The target is N(4)-acetylcytidine amidohydrolase from Gammaproteobacteria.

Target sequence: MASTAIVPTDITFFERLIPSILAGIKVITIRDEAESHYKPNTIVDLLSNEHGTYYGKLQIISVSPLNFNEINEFHAQQEGMNLPTLKALIKDIYPTTENLYLIEYKLIQ

Starting nanobody, numbered sequentially along the chain: QVQLQESGGGLVQAGGSLRLSCAASGSISSFKKITWYRQAPGKQREWVATMNRRGQIYYASSVEGRFTLSRDNAKNTVYLQMNSLKPEDTAVYYCNLKQGGYRYWGQGTQVTVSS

Here is the predicted structure of the unmutated complex.
Amino acid sequence: MASTAIVPTDITFFERLIPSILAGIKVITIRDEAESHYKPNTIVDLLSNEHGTYYGKLQIISVSPLNFNEINEFHAQQEGMNLPTLKALIKDIYPTTENLYLIEYKLIQ
Amino acid sequence: QVQLQESGGGLVQAGGSLRLSCAASGSISSFKKITWYRQAPGKQREWVATMNRRGQIYYASSVEGRFTLSRDNAKNTVYLQMNSLKPEDTAVYYCNLKQGGYRYWGQGTQVTVSS
């Protein structure tokens, strides 16, 4: 008997990050395993963490494993922030997690 | 402004069941995410189960089919029903609530599964 996988219908971000997503500057997000179940080529609602405000739709491009120690300048560019800021943000959100996931997406216009 | 209280941990033999509770008090939003994590001695904290902000539920592969996440909105409580417990499930279990851009943690509850 085949199981039915649930596909996420939304992805949420802090409100302050939404402008860079809408500008096409921030094209990845780095999450822990709890938020890693996105499927490539699916479309999700772009929502804010704070109030669930809808800002548009993203197409998920890829989901791949990424260790914290592998985060580099290319990821920082794709996040639209400098590398020290990105690593500090990740450690603030996930202080005890080394095994993360890189999620690439694009804005659907 | 939010407090979480975990309960329901204990000692159980392999094959047994426990139900963990995470009771939330304070200003609780309907737009929230609830995640259970666990941490075994000498290991990193690992994800167990999540109810996302739209109510979709996800499980780690190691517990899928054995654990069930549910909630009682009237009590602002989330339950983790753990069946067919294995010694490998031994850990401190932590409840995490995300709402309004903030994260809240409980103190954890110990689960010990003996062979």

All structures here are models, and the effects on binding are computed estimates that have not been tested by experiment.

## Candidate 1: F31L

In the starting design, our reference for now, Phe31 of CDR1 rests against the target's His51 and Gly52. What does F31L do to the strength of the complex?

Prediction: Nothing notable.

The smaller leucine makes no lasting contact, while the binder's Arg53 gains a hydrogen bond to the backbone of target Asn49. Either the ring contributes little at this stage or the new bond offsets its loss. The reference stays.

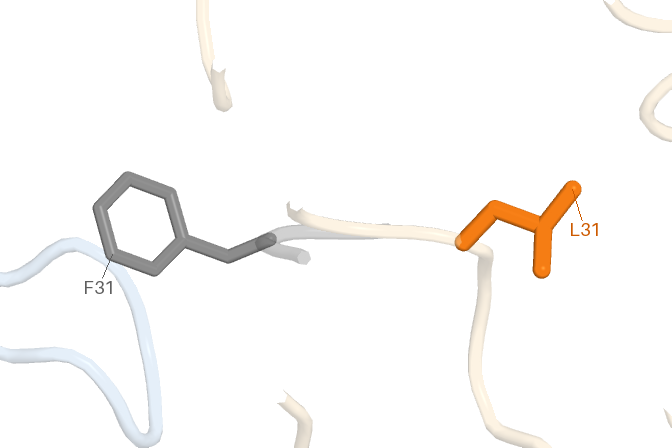
F31L, with the old binder overlaid on the new pose and no target residue near enough to draw; close-ups show old side chains in gray, new ones in orange and target residues in blue. Each close-up shows one of several predicted models, with close polar atoms joined by dashes; a bond that most other predictions lack is treated as absent in the text.

## Candidate 2: R53H, R54H, Y58W

In CDR2, Arg53 hydrogen-bonds to the target's Asn49, Arg54 bonds to its Thr9 and forms salt bridges with Asp10 and Asp45, and Tyr58 lies against its Ile6, Pro8 and His37. Would the R53H/R54H/Y58W variant bind better or worse than the reference?

Prediction: Much better.

Both histidines hydrogen-bond to target Asp10. Trp58 keeps the tyrosine's packing partners and adds a hydrogen bond to the Ile6 backbone. Its larger ring may help offset the lost salt bridges and the loss of the binder's Gln56 hydrogen bonds, but no edit can be credited alone. This becomes the reference.

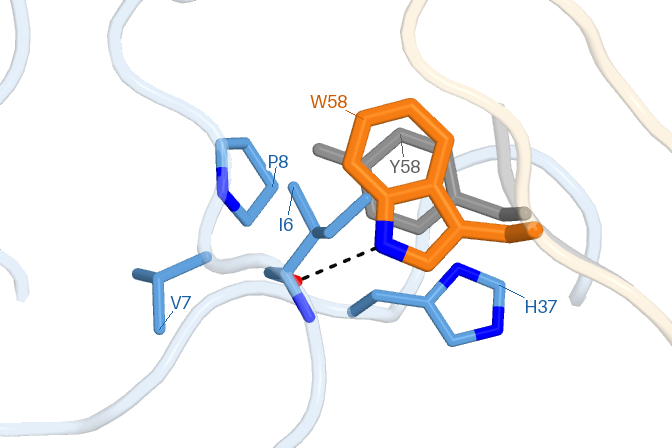
Y58W beside target Ile6, Val7, Pro8 and His37.

## Candidate 3: N52Y, W58F

The binder's Asn52 has no stable contact, while Trp58 covers the target's Ile6, Pro8 and His37 and bonds to the Ile6 backbone. Is the N52Y/W58F variant a poorer binder than the reference?

Prediction: Yes, a poorer binder.

Tyr52 reaches target Pro8, and Phe58 retains the packing and adds Val7. Phenylalanine lacks the indole NH, however, and the backbone bond disappears. That loss or the extra bulk at 52 could be responsible. Neither edit is kept.

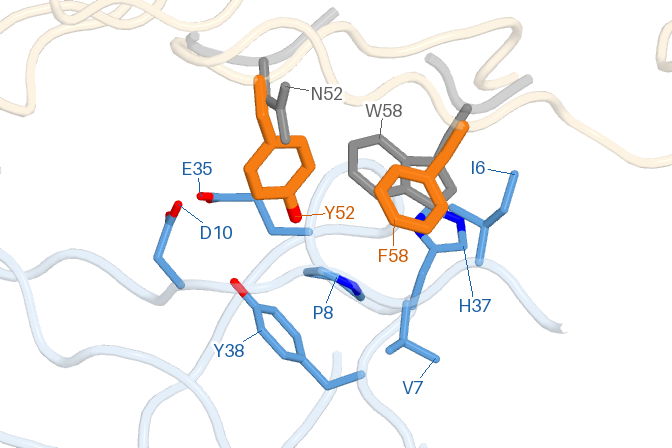
W58F and N52Y near target Ile6, Val7, Pro8 and His37.

## Candidate 4: K98Y, G100R

In CDR3, Lys98 forms a salt bridge with the target's Glu35 and sits near its similarly charged Arg31. Gly100 grazes target Asn49 and Glu50. What would K98Y with G100R mean for target engagement?

Prediction: Probably much weaker engagement.

Tyr98 packs and hydrogen-bonds with Asn49 but gives up the salt bridge, and Arg100 only skims the surface. Losing a charge pair and a flexible glycine could both be costly. The reference is unchanged.

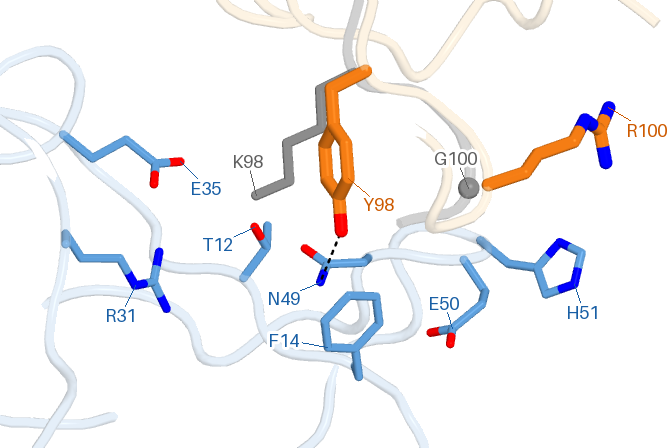
K98Y and G100R near target Arg31, Glu35, Asn49, Glu50 and His51.

## Candidate 5: H54R, W58F, G100D

The binder's His54 hydrogen-bonds to target Asp10, Trp58 sits on Ile6, Pro8 and His37, and Gly100 brushes Asn49 and Glu50. If H54R, W58F and G100D were made, would you expect a stronger or weaker binder?

Prediction: Weaker.

Arg54 gains a salt bridge to Asp10 and a bond to Thr9, but Phe58 loses His37 and the Ile6 backbone bond. Asp100 brings a negative charge toward target Glu50 while making little contact. These drawbacks may mask any benefit from the arginine, and all are set aside.

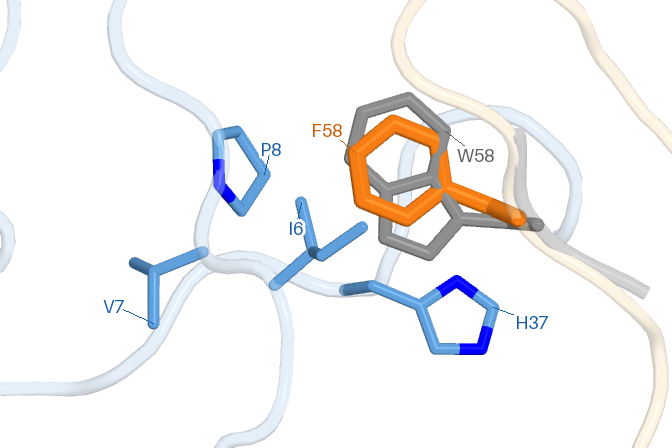
W58F beside target Ile6, Val7, Pro8 and His37.

## Candidate 6: K33H, W58I

Lys33 in CDR1 pairs with the target's Glu35, and Trp58 holds its Ile6, Pro8 and His37. How do K33H and W58I affect the strength of the complex?

Prediction: No notable change.

His33 makes no steady contact, but the binder's Arg103 picks up a salt bridge to Glu35. Ile58 packs against target Thr4, Ile6 and His37. These replacements may compensate, suggesting that a nonaromatic hydrophobe can serve at 58 in this combination. We keep the reference.

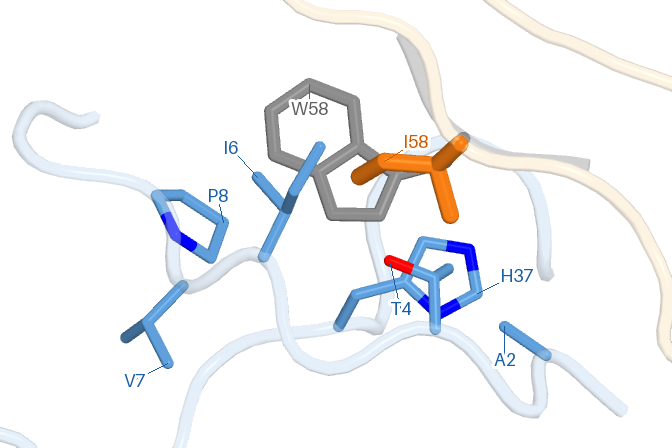
W58I near target Thr4, Ile6, Pro8 and His37.

## Candidate 7: N52Y

Here the only edit is at the binder's Asn52, which has no persistent target contact. Would the N52Y variant bind better or worse than the reference?

Prediction: Much worse.

The modelled complex is too uncertain to assign contacts to Tyr52. Both candidates carrying this tyrosine fall behind, so the position may have little room for a large ring. Asn52 stays.

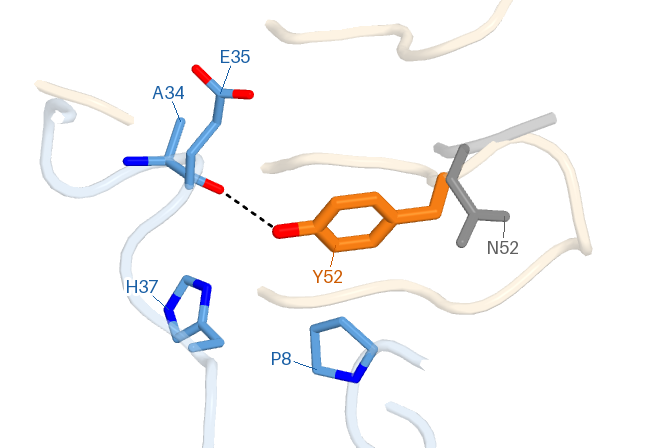
N52Y near target Pro8, Ala34, Glu35 and His37.

## Candidate 8: Y102K

Tyr102 sits in CDR3 without making a steady contact with the target. Is the Y102K variant a poorer binder than the reference?

Prediction: No, it is a better binder.

Lys102 makes no steady contact either, so direct interactions don't explain the gain. Elsewhere, the binder's Lys98 gains hydrogen bonds to target Thr12 and Asn49, and its Gln44 bonds to the backbone of target Glu98. The loop may settle differently, or extra positive charge may suit this acidic surface. Y102K joins the reference.

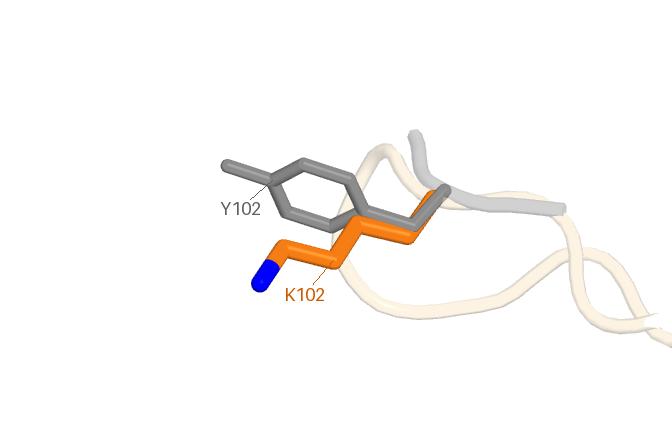
Y102K, with no target residue near enough to draw.

## Candidate 9: G101M

Gly101 in CDR3 lightly touches the target's Phe14, Asn49 and Glu50. What consequence would G101M have for target engagement?

Prediction: Probably far weaker engagement.

Met101 packs against Phe14, a reasonable hydrophobic match, yet the binder loses the bonds from Lys98 to target Thr12 and from Gln44 to target Glu98. A side chain here may distort the loop or shift it on the target. The edit is dropped.

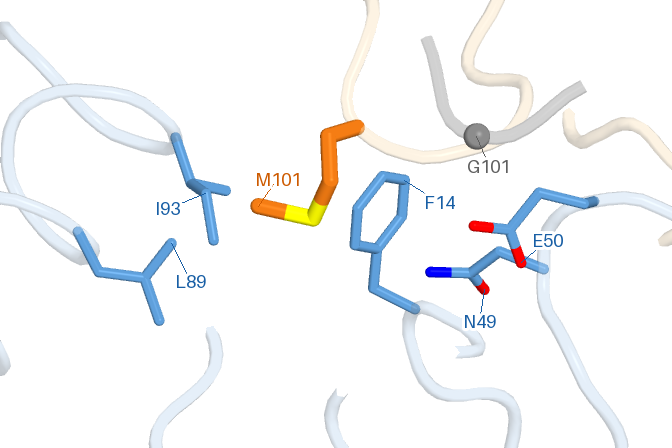
G101M near target Phe14, Asn49, Glu50 and Ile93.

## Candidate 10: H53N, G101N

The binder's His53 hydrogen-bonds to target Asp10, and Gly101 lies at the edge of Phe14, Asn49 and Glu50. With H53N and G101N, would you call the result a stronger or weaker binder?

Prediction: Much weaker.

Asn53 preserves the Asp10 bond, while Asn101 packs against Phe14 and bonds to Glu50. The same Lys98 and Gln44 bonds vanish as with methionine, and the binder's Phe31 leaves target His51. That makes glycine's replacement the likelier cause, though it isn't isolated here. The reference holds.

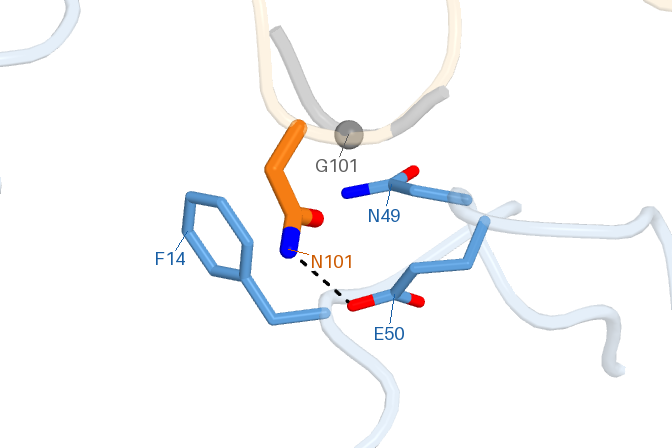
G101N beside target Phe14, Asn49 and Glu50.

## Candidate 11: H53A, H54R

The CDR2 neighbors His53 and His54 both hydrogen-bond to the target's Asp10. What do H53A and H54R do to the strength of the complex?

Prediction: They strengthen it.

Ala53 has no steady contact, but Arg54 forms salt bridges with Asp10 and Asp45 and bonds to the side chain and backbone of Thr9. The binder's Phe31 and Lys33 also gain contact with target Thr12. Arginine's long, charged side chain suits the acidic pair, and alanine may give it room, although their contributions can't be separated. Both edits enter the reference.

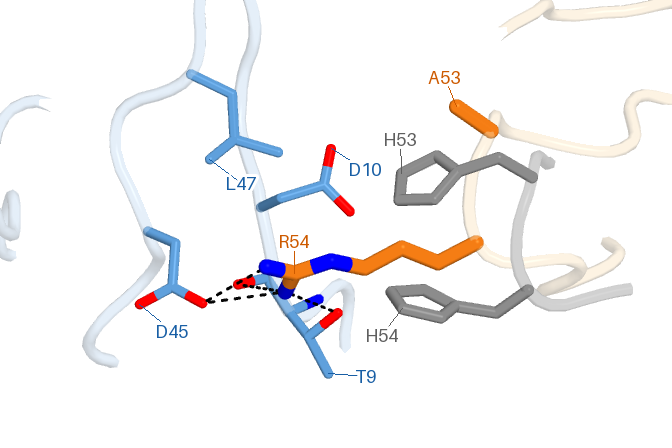
H54R and H53A beside target Thr9, Asp10, Asp45 and Leu47.

## Candidate 12: F31R

The binder's Phe31 now nestles against target Thr12, Leu47, His51 and Gly52. Would the F31R variant bind better or worse than the reference?

Prediction: Worse.

Arg31 of the binder retains only Gly52, and Arg54 loses its bonds to target Thr9. A charged side chain seems a poor match for this partly hydrophobic patch, despite new polar contacts elsewhere. Phe31 remains.

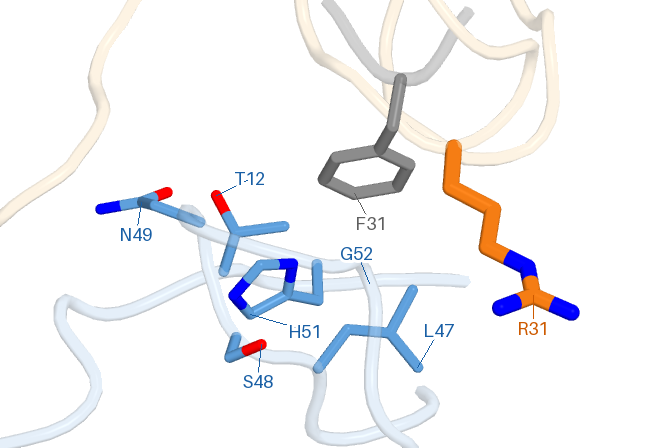
F31R near target Thr12, Leu47, His51 and Gly52.

## Candidate 13: G101R

The binder's Gly101 still makes only glancing contact with target Phe14, Asn49 and Glu50. Is the G101R variant a poorer binder than the reference?

Prediction: Yes, a far poorer binder.

Arg101 leans on Phe14 without pairing with Glu50, and the binder's Arg103 loses its salt bridge and backbone bond to target Asp92. Hydrophobic, polar and charged replacements have all fared badly, suggesting that the loop needs glycine's small size or backbone freedom. Gly101 is retained.

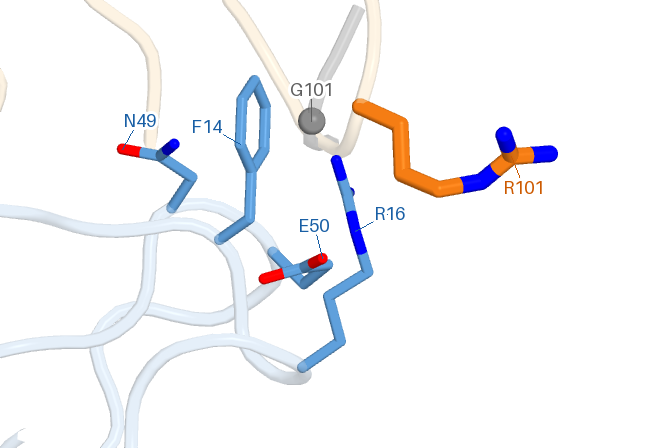
G101R near target Phe14, Arg16, Asn49 and Glu50.

## Candidate 14: F31Y

This edit adds a hydroxyl to the binder's Phe31, whose ring contacts target Thr12, Leu47, His51 and Gly52. What would F31Y do to target engagement?

Prediction: Probably weaken it greatly.

Tyr31 keeps most of the packing but loses His51, and the binder's Arg103 loses its bonds to target Asp92. The hydroxyl finds no hydrogen-bond partner on the target and may displace the ring. Leucine was tolerated earlier, when this position had fewer contacts, so added polarity or length could be the problem. The reference stands.

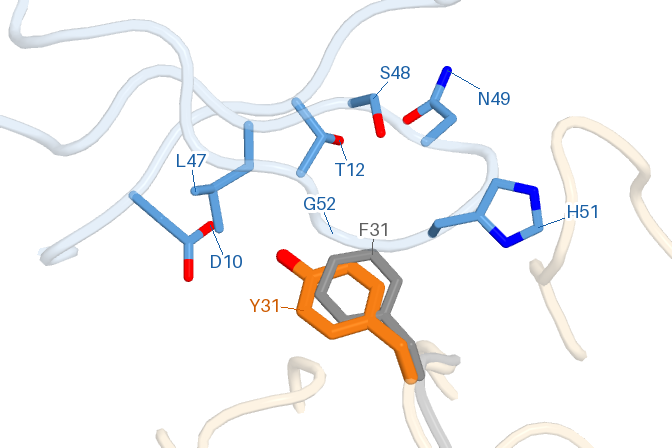
F31Y near target Thr12, Leu47, His51 and Gly52.

## Candidate 15: R54F

The binder's Arg54 bonds to target Thr9 and bridges Asp10 and Asp45. If R54F were made, would you expect a stronger or weaker binder?

Prediction: Far weaker.

Phe54 packs against Asp10 and Leu47 but offers neither charge nor hydrogen bonds, and the binder's Lys33 loses target Thr12. Histidine could still bond to Asp10, so this acidic site appears to need a polar partner. We keep Arg54.

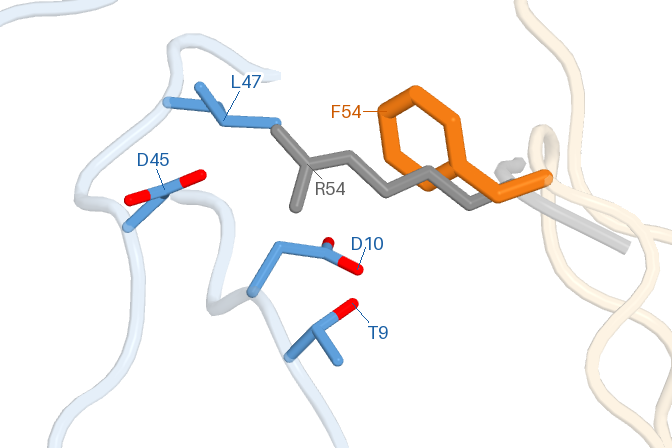
R54F beside target Thr9, Asp10, Asp45 and Leu47.

## Candidate 16: K33F, W58F, R103H

The binder's Lys33 engages target Thr12 and Glu35, and Trp58 covers Ile6, Pro8 and His37. Arg103 in CDR3 bridges to target Asp92 and rests on Ile93. What do K33F, W58F and R103H do to the strength of the complex?

Prediction: They weaken it greatly.

Phe33 only packs against Thr12, Phe58 loses Ile6, and His103 keeps only Ile93. Salt bridges and hydrogen bonds disappear across the interface, which probably explains the drop without singling out an edit. None is carried forward.

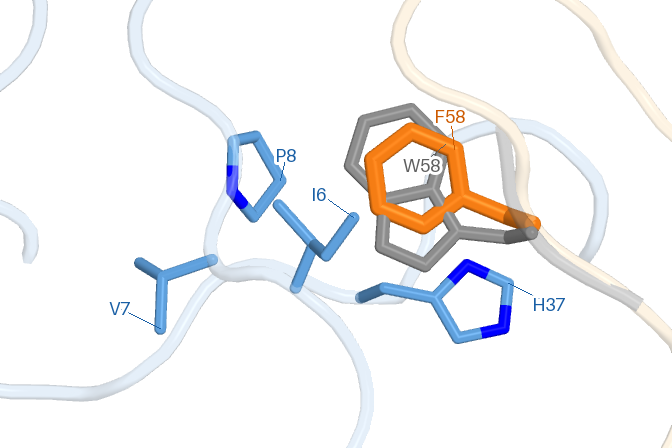
W58F near target Ile6, Val7, Pro8 and His37.

## Candidate 17: K33F, G100R, R103N

The binder's Lys33 and Arg103 pair with target Glu35 and Asp92, respectively, while Gly100 skirts Asn49 and Glu50. Would the K33F/G100R/R103N variant bind better or worse than the reference?

Prediction: Far worse.

Phe33 lies against Glu35 without balancing its charge, Arg100 makes little contact, and Asn103 bonds to the Ile93 backbone instead. The binder's Phe31 also loses most of its packing. Lost charge pairs and a shifted fit are plausible causes. The reference is unchanged.

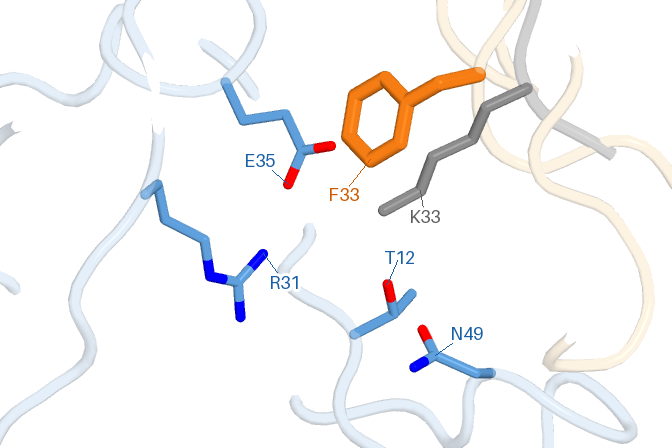
K33F near target Thr12, Arg31, Glu35 and Asn49.

## Candidate 18: I57T

Ile57 in CDR2 makes only slight contact with the target's Ile6. Is the I57T variant a poorer binder than the reference?

Prediction: Yes, a much poorer binder.

Thr57 touches Ile6 just as lightly, so local contacts don't explain the drop. The binder's Arg103 loses its salt bridge to target Asp92, perhaps because isoleucine helps support the binder's shape. The edit is not kept.

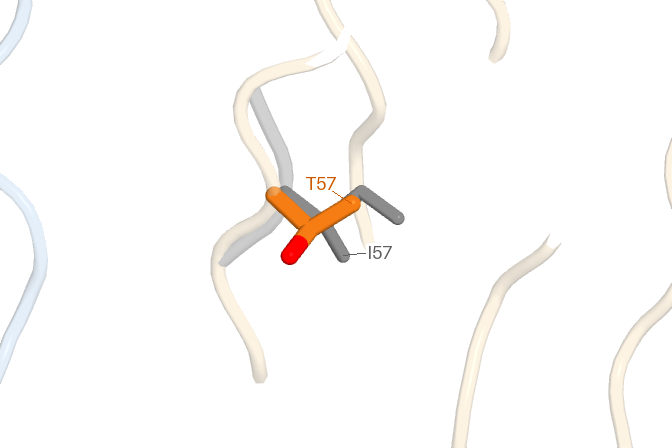
I57T, with no target residue near enough to draw.

## What the target wants

The best design overall is candidate 11, which differs from the start by R53A, Y58W and Y102K. Its modelled interface is confident, and it is predicted to bind far better than the starting nanobody.

Final sequence: QVQLQESGGGLVQAGGSLRLSCAASGSISSFKKITWYRQAPGKQREWVATMNARGQIWYASSVEGRFTLSRDNAKNTVYLQMNSLKPEDTAVYYCNLKQGGKRYWGQGTQVTVSS

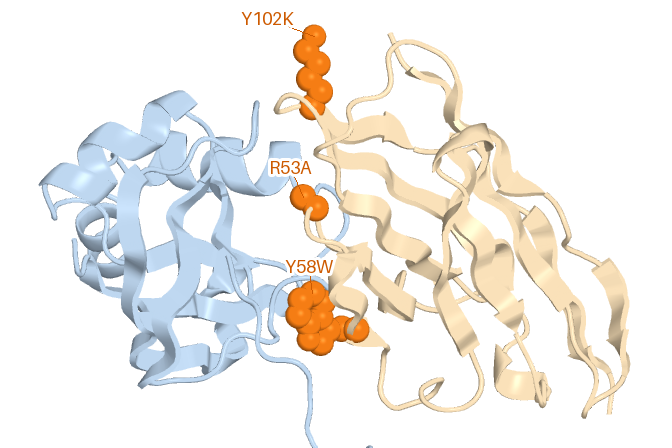
The final complex, with the target in pale blue, the binder in pale orange and side chains that differ from the start as orange spheres.

The predictions favor positive side chains facing the target's acidic residues: Arg54 at Asp10 and Asp45, Lys33 at Glu35, and Arg103 at Asp92. The evidence is clearest at 54, since 33 and 103 were edited only in combinations.

They also favor hydrophobic packing, with Phe31 against the patch around target Leu47 and Trp58 over Ile6, Pro8 and His37. The binder's Gln56 adds hydrogen bonds to target Val7 and Thr9. The unedited framework contributes too, with Tyr37 bonding to target Asp32 and Trp47 resting on Glu33, Ala34 and His37.

Binder positions with little direct contact matter as well: the models prefer Ile57, Gly101 and Lys102, and accept a small alanine at 53. They argue against tyrosine at 52, arginine or tyrosine at 31, phenylalanine at 54 and, less certainly, replacing Gly100. Above all, avoid adding a local contact at the expense of those that hold the rest of the interface together.